Ranking nanobody variants against a bacterial DUF488 protein

The target is a bacterial DUF488 domain-containing protein, possibly just one domain of it: MKKYQLFTVGYEGRQIDEFISYLKQFNVDKLIDIREIPLSRKRGFSKTSLRIRLEQENIEYIHIKALGSPSSIRNQLRFDWNYDNFFKSYDEHLSNNMNSVKEVLDILSKGNTCIMCFERSHEKCHRNVVADKIKEYDGNGLQIRHI

The starting nanobody, numbered sequentially along its chain, is: AVQLQASGGGFVQPGGSLRLSCAASGFTISTYWMGWFRQAPGKEREFVSAIDGDEGDTWYADSVKGRFTISRDNSKNTVYLQMNSLRAEDTATYYCARITEGEGDSLYRIRYYDVWGQGTQVTVSS

Predicted structure:
């Protein structure tokens, strides 16, 4: 019997082969990329390369641009290092993009789902806000598992 | 040789439209991120728009959102910029470019683009 859960992950400090093996360890069927701009200097983590590698392992790749943190609030964070303001600003952005939150739940109903951004720790990443919003909106005991 | 060839500039009245083309040779645009930049007299070159090398997702500078549309035709190996509702402040030399490598916001920064087309002039005036 499957647990009712949503995984979250960051790729900071991971190489692509390690990252894919890690997703397979948790039987992830679907990866949702929530970066506003899915471009990376780390080999294999830009959108096209990542999609190809994941699909080779039967993991569906989905990019939801609207769940990304806008560049304006990332730039402010780089200036002031104020994570409280960053998360407050991001929560406001997310509230204006609730259709994308609903999309994650629809995807989750169809397979083991993980949302991804860069940061190793979810505590420094907007994915934490996304996960909390999905759990709150769902209201059906969804467990969030940060891996 | 890897080249980009931009064309389609011209003189147009405010409120008018133009379509710029950027034909690529020596590489396949469908596997690369492609962008448009512009430079007005006395100003630094600034980001206009970009399109990814996968599903064709697009990004726009705030100043052009809703008026400009970037697109591509993979069969012609060409990127387009449809410019509608043109304004005097859109007057600039427009450059297309291929992104080499970057991280997130590098999309907006000229230093991360490795191949540049020659510019095509767009002049919006009464």
């Amino acid at each position: 019997m499957k647990k009712y859960q949503l995984f979250t992950v960051g790729y900071e400090g991971r190489q692509i082969d390690e990252f894919i093996s890690y997703l397979k360890q948790f039987n992830v069927d679907k990866l949702i990329d929530i970066r506003e701009i899915p471009l990376s200097r780390k080999r294999g983590f830009s959108k096209t390369s990542l999609r190809i590698r994941l699909e080779q392992e039967n993991i569906e790749y989905i990019h939801i641009k609207a769940l990304g943190s806008p560049s304006s609030i990332r730039n402010q964070l780089r200036f002031d290092w104020n994570y409280d303001n960053f998360f407050k600003s991001y929560d406001e952005h997310l509230s204006n993009n609730m259709n994308s939150v609903k999309e994650v739940l629809d995807i989750l109903s169809k397979g083991n789902t993980c949302i991804m951004c860069f940061e190793r720790s979810h505590e420094k990443c907007h994915r934490n806000v996304v996960a909390d919003k999905i759990k709150e909106y769902d209201g059906n005991g969804l467990q969030i598992r940060h891996i | 040789a890897v080249q980009l060839q931009a064309s389609g500039g011209g003189f147009v009245q405010p409120g008018g439209s133009l379509r710029l083309s950027c034909a690529a040779s020596g590489f396949t645009i469908s596997t690369y991120w492609m962008g448009w930049f512009r430079q007005a007299p006395g100003k630094e070159r600034e980001f206009v728009s970009a399109i990814d090398g996968d599903e064709g997702d697009t990004w726009y500078a705030d100043s052009v959102k809703g008026r400009f549309t970037i697109s591509r035709d993979n069969s012609k190996n060409t990127v387009y910029l449809q410019m509608n509702s043109l304004r005097a402040e859109d007057t600039a030399t427009y450059y297309c470019a291929r992104i080499t490598e970057g991280e997130g916001d590098s999309l907006y920064r000229i230093r991360y683009y490795d191949v540049w087309g020659q510019g095509t002039q767009v002049t919006v005036s009464s």

All structures and statements about binding here come from predictions rather than measurements.

Round 1 is Glu55Asp/Tyr112Asp. In CDR2, Glu55 forms salt bridges with the target's Lys47 and Arg51, while Tyr112 in CDR3 has no consistent partner. The variant ranks higher and becomes the incumbent. Asp55 keeps only the Lys47 bridge, and Asp112 gains one to target Arg41. That new charge pair is a plausible reason, but neither mutation is tested alone.

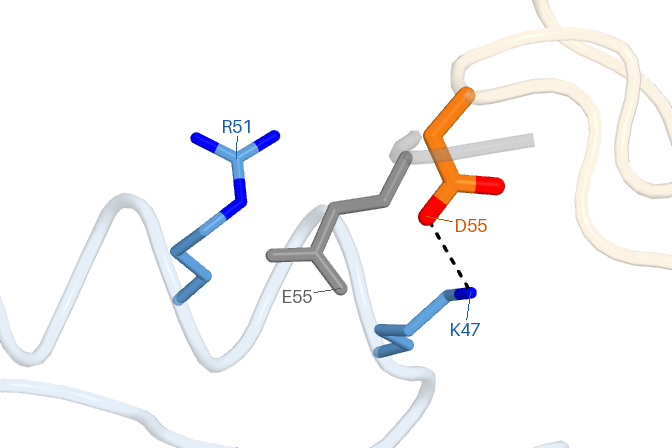
Glu55Asp with target Lys47 and Arg51; close-ups show the old side chain in gray, the new one in orange and target residues in blue. Only one of the repeated predictions is pictured each time, with dashes for its possible hydrogen bonds; the text goes by what most predictions agree on, which may be fewer bonds.

Round 2 tries Trp33Pro in CDR1, where the tryptophan rests against the target loop formed by Ile37, Pro38 and Leu39. Predicted affinity is far lower, and the incumbent stays. The variant cannot be placed reliably on the target. Proline probably removes a broad hydrophobic surface, and it may also distort the binder's backbone.

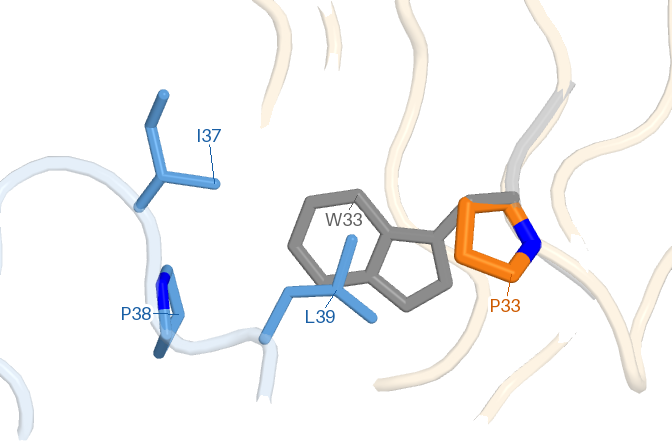
Trp33Pro laid onto the incumbent's pose, with target Ile37, Pro38 and Leu39.

Round 3 makes Asp105Arg in CDR3. The aspartate sits near the target's like-charged Glu36 and pairs with its Arg74 and Arg78. This one ranks far lower, with no trustworthy model of the complex. Reversing the charge likely turns attraction to those arginines into repulsion.

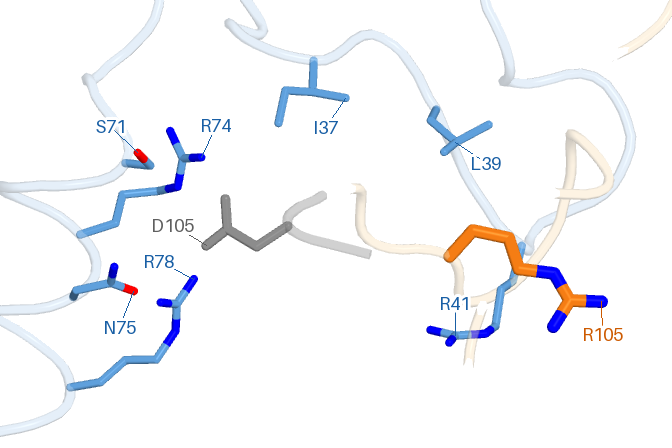
Asp105Arg laid onto the incumbent's pose, with target Ile37, Leu39, Arg41, Ser71, Arg74, Asn75 and Arg78.

Round 4 combines Asp52His/Asp105Tyr. Asp52 in CDR2 bridges to target Lys47, and Asp105 to target Arg74 and Arg78. The pair has much lower predicted affinity, and its placement is uncertain. Losing negative charge opposite basic residues could explain this, though the effects cannot be separated.

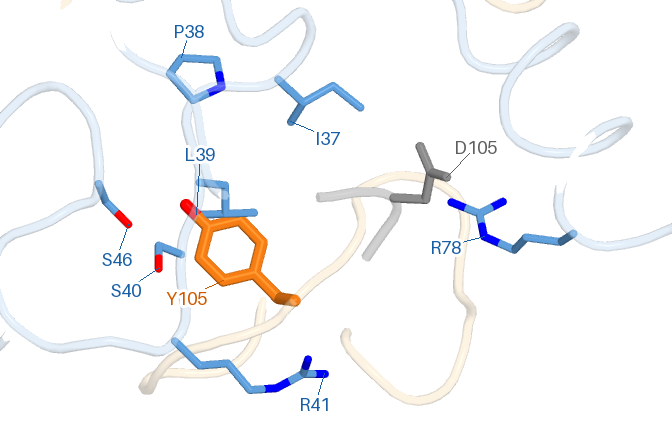
Asp105Tyr laid onto the incumbent's pose, with target Ile37, Pro38, Leu39, Ser40, Arg41, Ser46 and Arg78.

Round 5 is Asp57Glu, at a CDR2 residue that pairs with the target's Lys47 and Lys65. Predicted affinity is higher, so the mutation is carried forward. Glu57 keeps the Lys47 bridge and trades the one to Lys65 for a hydrogen bond and packing against target His63. The extra methylene seems to give a more suitable reach while preserving the charge.

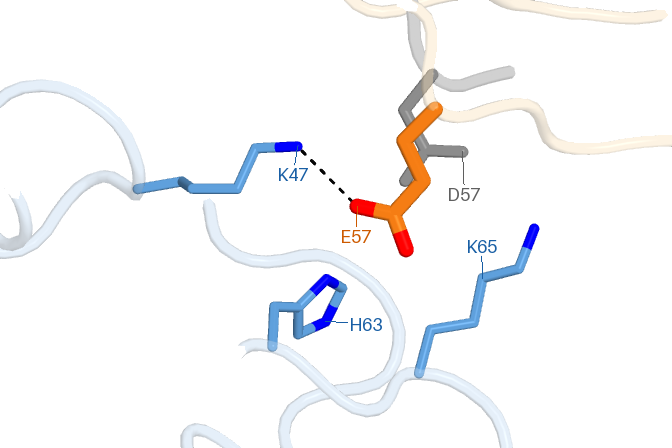
Asp57Glu with target Lys47, His63 and Lys65.

Round 6 tests Tyr108Leu in CDR3. The tyrosine hydrogen-bonds to the target's Glu36 and lies against its Ile37 and Ser71. The variant ranks far below the incumbent and yields no dependable contacts. Leucine is hydrophobic too, but it may be too short to cover the surface that the ring spans.

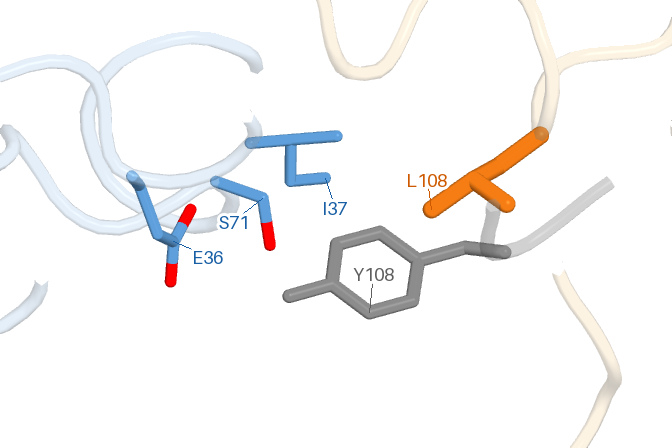
Tyr108Leu with target Glu36, Ile37 and Ser71.

Round 7 brings Thr58Val/Ser106Asn. Thr58 in CDR2 hydrogen-bonds through its backbone to target Lys65, and Ser106 in CDR3 only grazes target Arg41. Predicted affinity is far lower, and the binding geometry is unresolved. The old contacts do not explain so large a drop, since valine retains the same backbone groups.

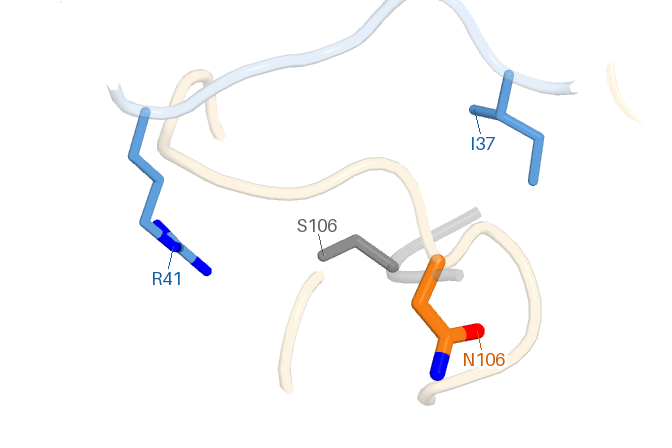
Ser106Asn laid onto the incumbent's pose, with target Ile37 and Arg41.

Round 8 tries Glu103Leu in CDR3, where the glutamate leans on target Ser40 and Arg41. It ranks higher and takes over as the incumbent. Leu103 contacts Arg41 only through a backbone hydrogen bond, while the binder's Gly102 loses its backbone bonds to Ser40 and Arg41. Elsewhere in the binder, Glu101 now touches target Ser46, Asp54 settles against target Lys47 and Thr48, and Asp105 is no longer close to target Glu36. The benefit may therefore come from a rearranged loop, as the leucine side chain shows no packing of its own.

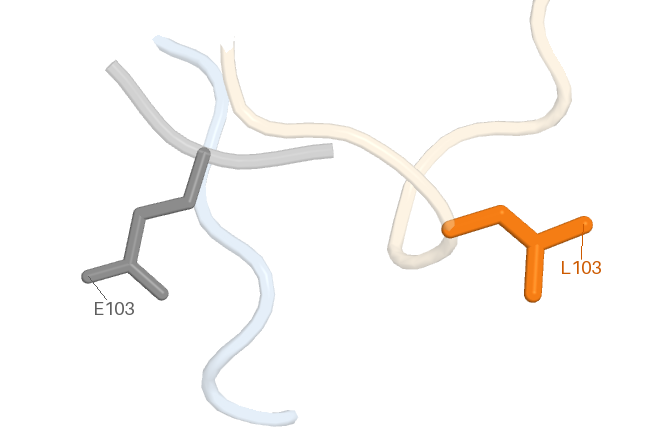
Glu103Leu, with the previous binder laid onto the new pose and no target residue close enough to draw.

Round 9 makes Trp33Asn. In the current incumbent, the tryptophan covers target Pro38 and Leu39. The result is a much lower rank, without a credible bound arrangement. A small polar amide is presumably a poor partner for these nonpolar side chains.

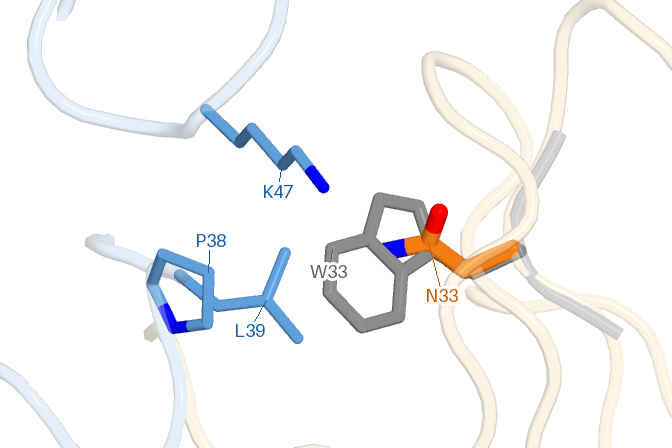
Trp33Asn laid onto the incumbent's pose, with target Pro38, Leu39 and Lys47.

Round 10 puts Trp33Tyr at that same contact with target Pro38 and Leu39. Predicted affinity is far lower. Tyr33 reaches only Leu39, and the binder's Asp54 loses its packing against target Lys47 and Thr48. Aromatic character alone appears insufficient, which points to the size and shape of the indole.

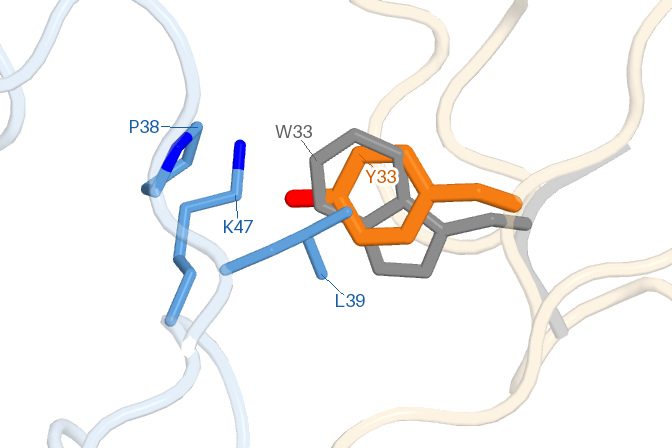
Trp33Tyr with target Pro38, Leu39 and Lys47.

Round 11 is Asp105Ser. By now Asp105 sits against target Ser40 and Arg41 and forms a salt bridge with the latter. The serine variant ranks far lower. It touches only Ser40, and the binder's Asp52 and Asp54 also lose packing around target Lys47. Since serine is small and unlikely to clash, the missing negative charge is the likely cause.

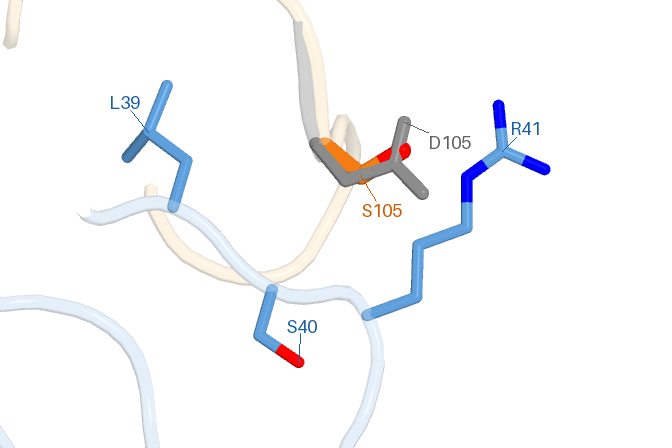
Asp105Ser with target Leu39, Ser40 and Arg41.

Round 12 combines Glu57Arg/Asp105Lys. Glu57 engages target Lys47 and His63, while Asp105 pairs with target Arg41. Predicted affinity comes out much lower, and no convincing complex emerges. Both mutations would put positive charge opposite positive charge, so repulsion is a reasonable guess, with each one's share unknown.

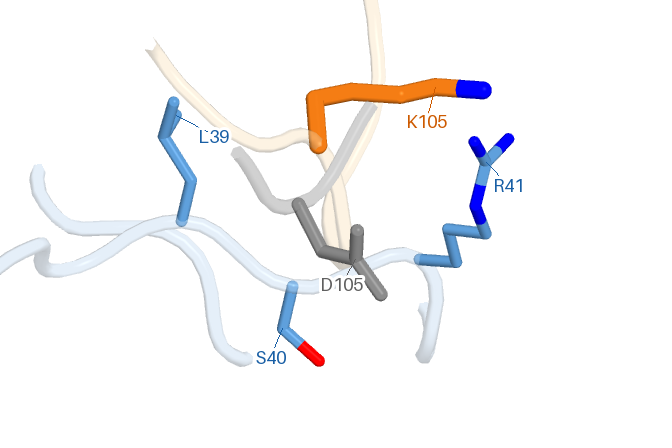
Asp105Lys laid onto the incumbent's pose, with target Leu39, Ser40 and Arg41.

Round 13 tests Asp54Tyr/Tyr108Leu. Asp54 in CDR2 touches the target's Lys47 and Thr48 and bridges to its Arg51, and Tyr108 rests on target Ile37 and Ser71. The combination ranks far lower. The nanobody sits differently, with Tyr54 against target Arg43 and Leu108 against Ile37 alone. Tyr108Leu already ranks far lower by itself in round 6, so this says little about position 54.

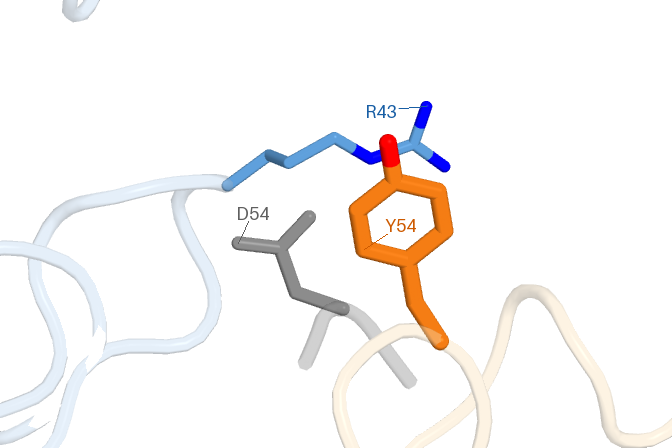
Asp54Tyr with target Arg43, the incumbent laid onto the variant's pose.

Round 14 tries Trp59Tyr in CDR2. The tryptophan hydrogen-bonds to the backbone of target Glu36 and lies against target Pro38 and Lys65. Predicted affinity is lower. Tyr59 preserves the hydrogen bond and the Lys65 contact but touches target Ile37 in place of Pro38, and the binder's Asp54 slips off target Thr48. The smaller ring seems to be only a partial substitute.

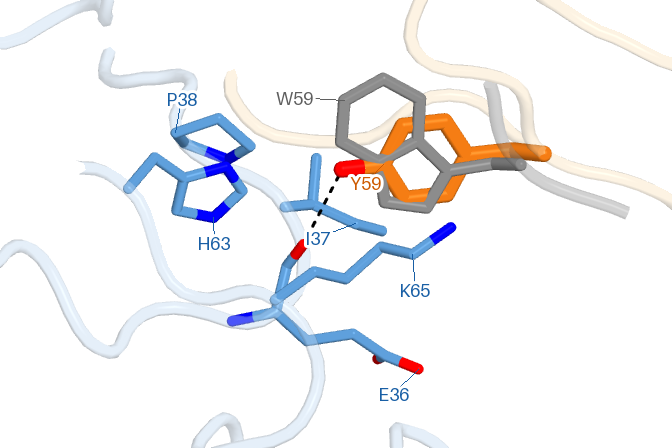
Trp59Tyr with target Glu36, Ile37, Pro38, His63 and Lys65.

Round 15 makes Trp33Met, replacing the ring that covers target Pro38 and Leu39. It ranks lower, though the drop is milder than for the other replacements here. Met33 holds only Leu39, and the binder's Asp54 and Glu101 lose contacts around target Thr48. A flexible nonpolar chain may recover some of the indole's packing, but the contacts do not show why it fares better than tyrosine.

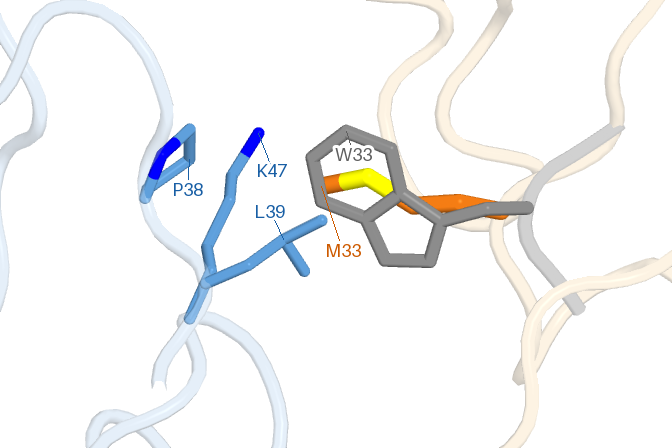
Trp33Met with target Pro38, Leu39 and Lys47.

Round 16 is Asp55Ile/Leu107Val. Asp55 pairs with target Lys47, and Leu107 in CDR3 touches target Ile37. Predicted affinity is far lower, and the variant has no reliable placement. The lost charge, the shorter reach of valine or both could be responsible.

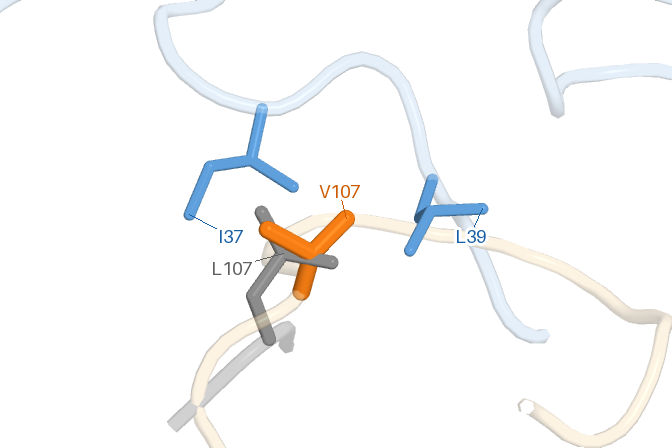
Leu107Val laid onto the incumbent's pose, with target Ile37 and Leu39.

The best design overall is the incumbent from round 8, carrying Glu55Asp/Asp57Glu/Glu103Leu/Tyr112Asp. It ranks far higher than the start, and its interface is predicted with moderate confidence.

Its sequence is: AVQLQASGGGFVQPGGSLRLSCAASGFTISTYWMGWFRQAPGKEREFVSAIDGDDGETWYADSVKGRFTISRDNSKNTVYLQMNSLRAEDTATYYCARITEGLGDSLYRIRDYDVWGQGTQVTVSS

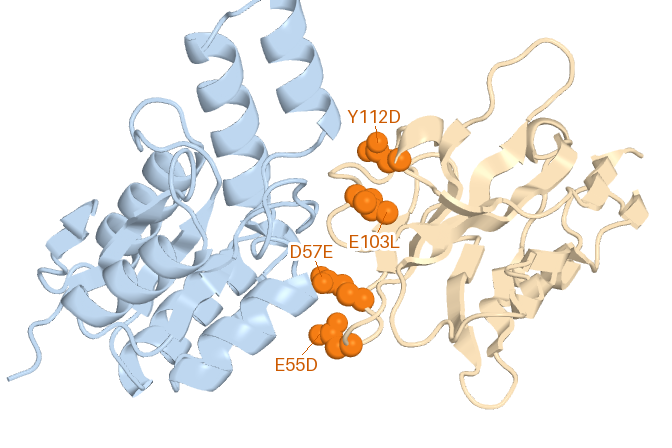
The final complex, with the target in pale blue, the binder in pale orange and side chains that differ from the start as orange spheres.

The predictions favor a binder that meets this target's basic residues with acids. In CDR2, Asp52, Asp55 and Glu57 gather around target Lys47, and Asp54 pairs with target Arg51. Glutamate ranks above aspartate at binder position 57. In CDR3, Asp105 and Asp112 pair with target Arg41. The case for negative charge is clearest at 105, because binder positions 52, 54, 55 and 112 change only alongside other mutations.

They also favor large hydrophobic side chains over the target's loop from Ile37 to Leu39. That means tryptophan at binder positions 33 and 59 and tyrosine at 108, with Leu107 alongside on less direct evidence. Leucine is preferred to glutamate at binder position 103, possibly for its effect on loop shape. The changes to avoid are shrinking those aromatics, neutralizing the binder's Asp105, and placing positive charge where its acids face the target's lysines and arginines.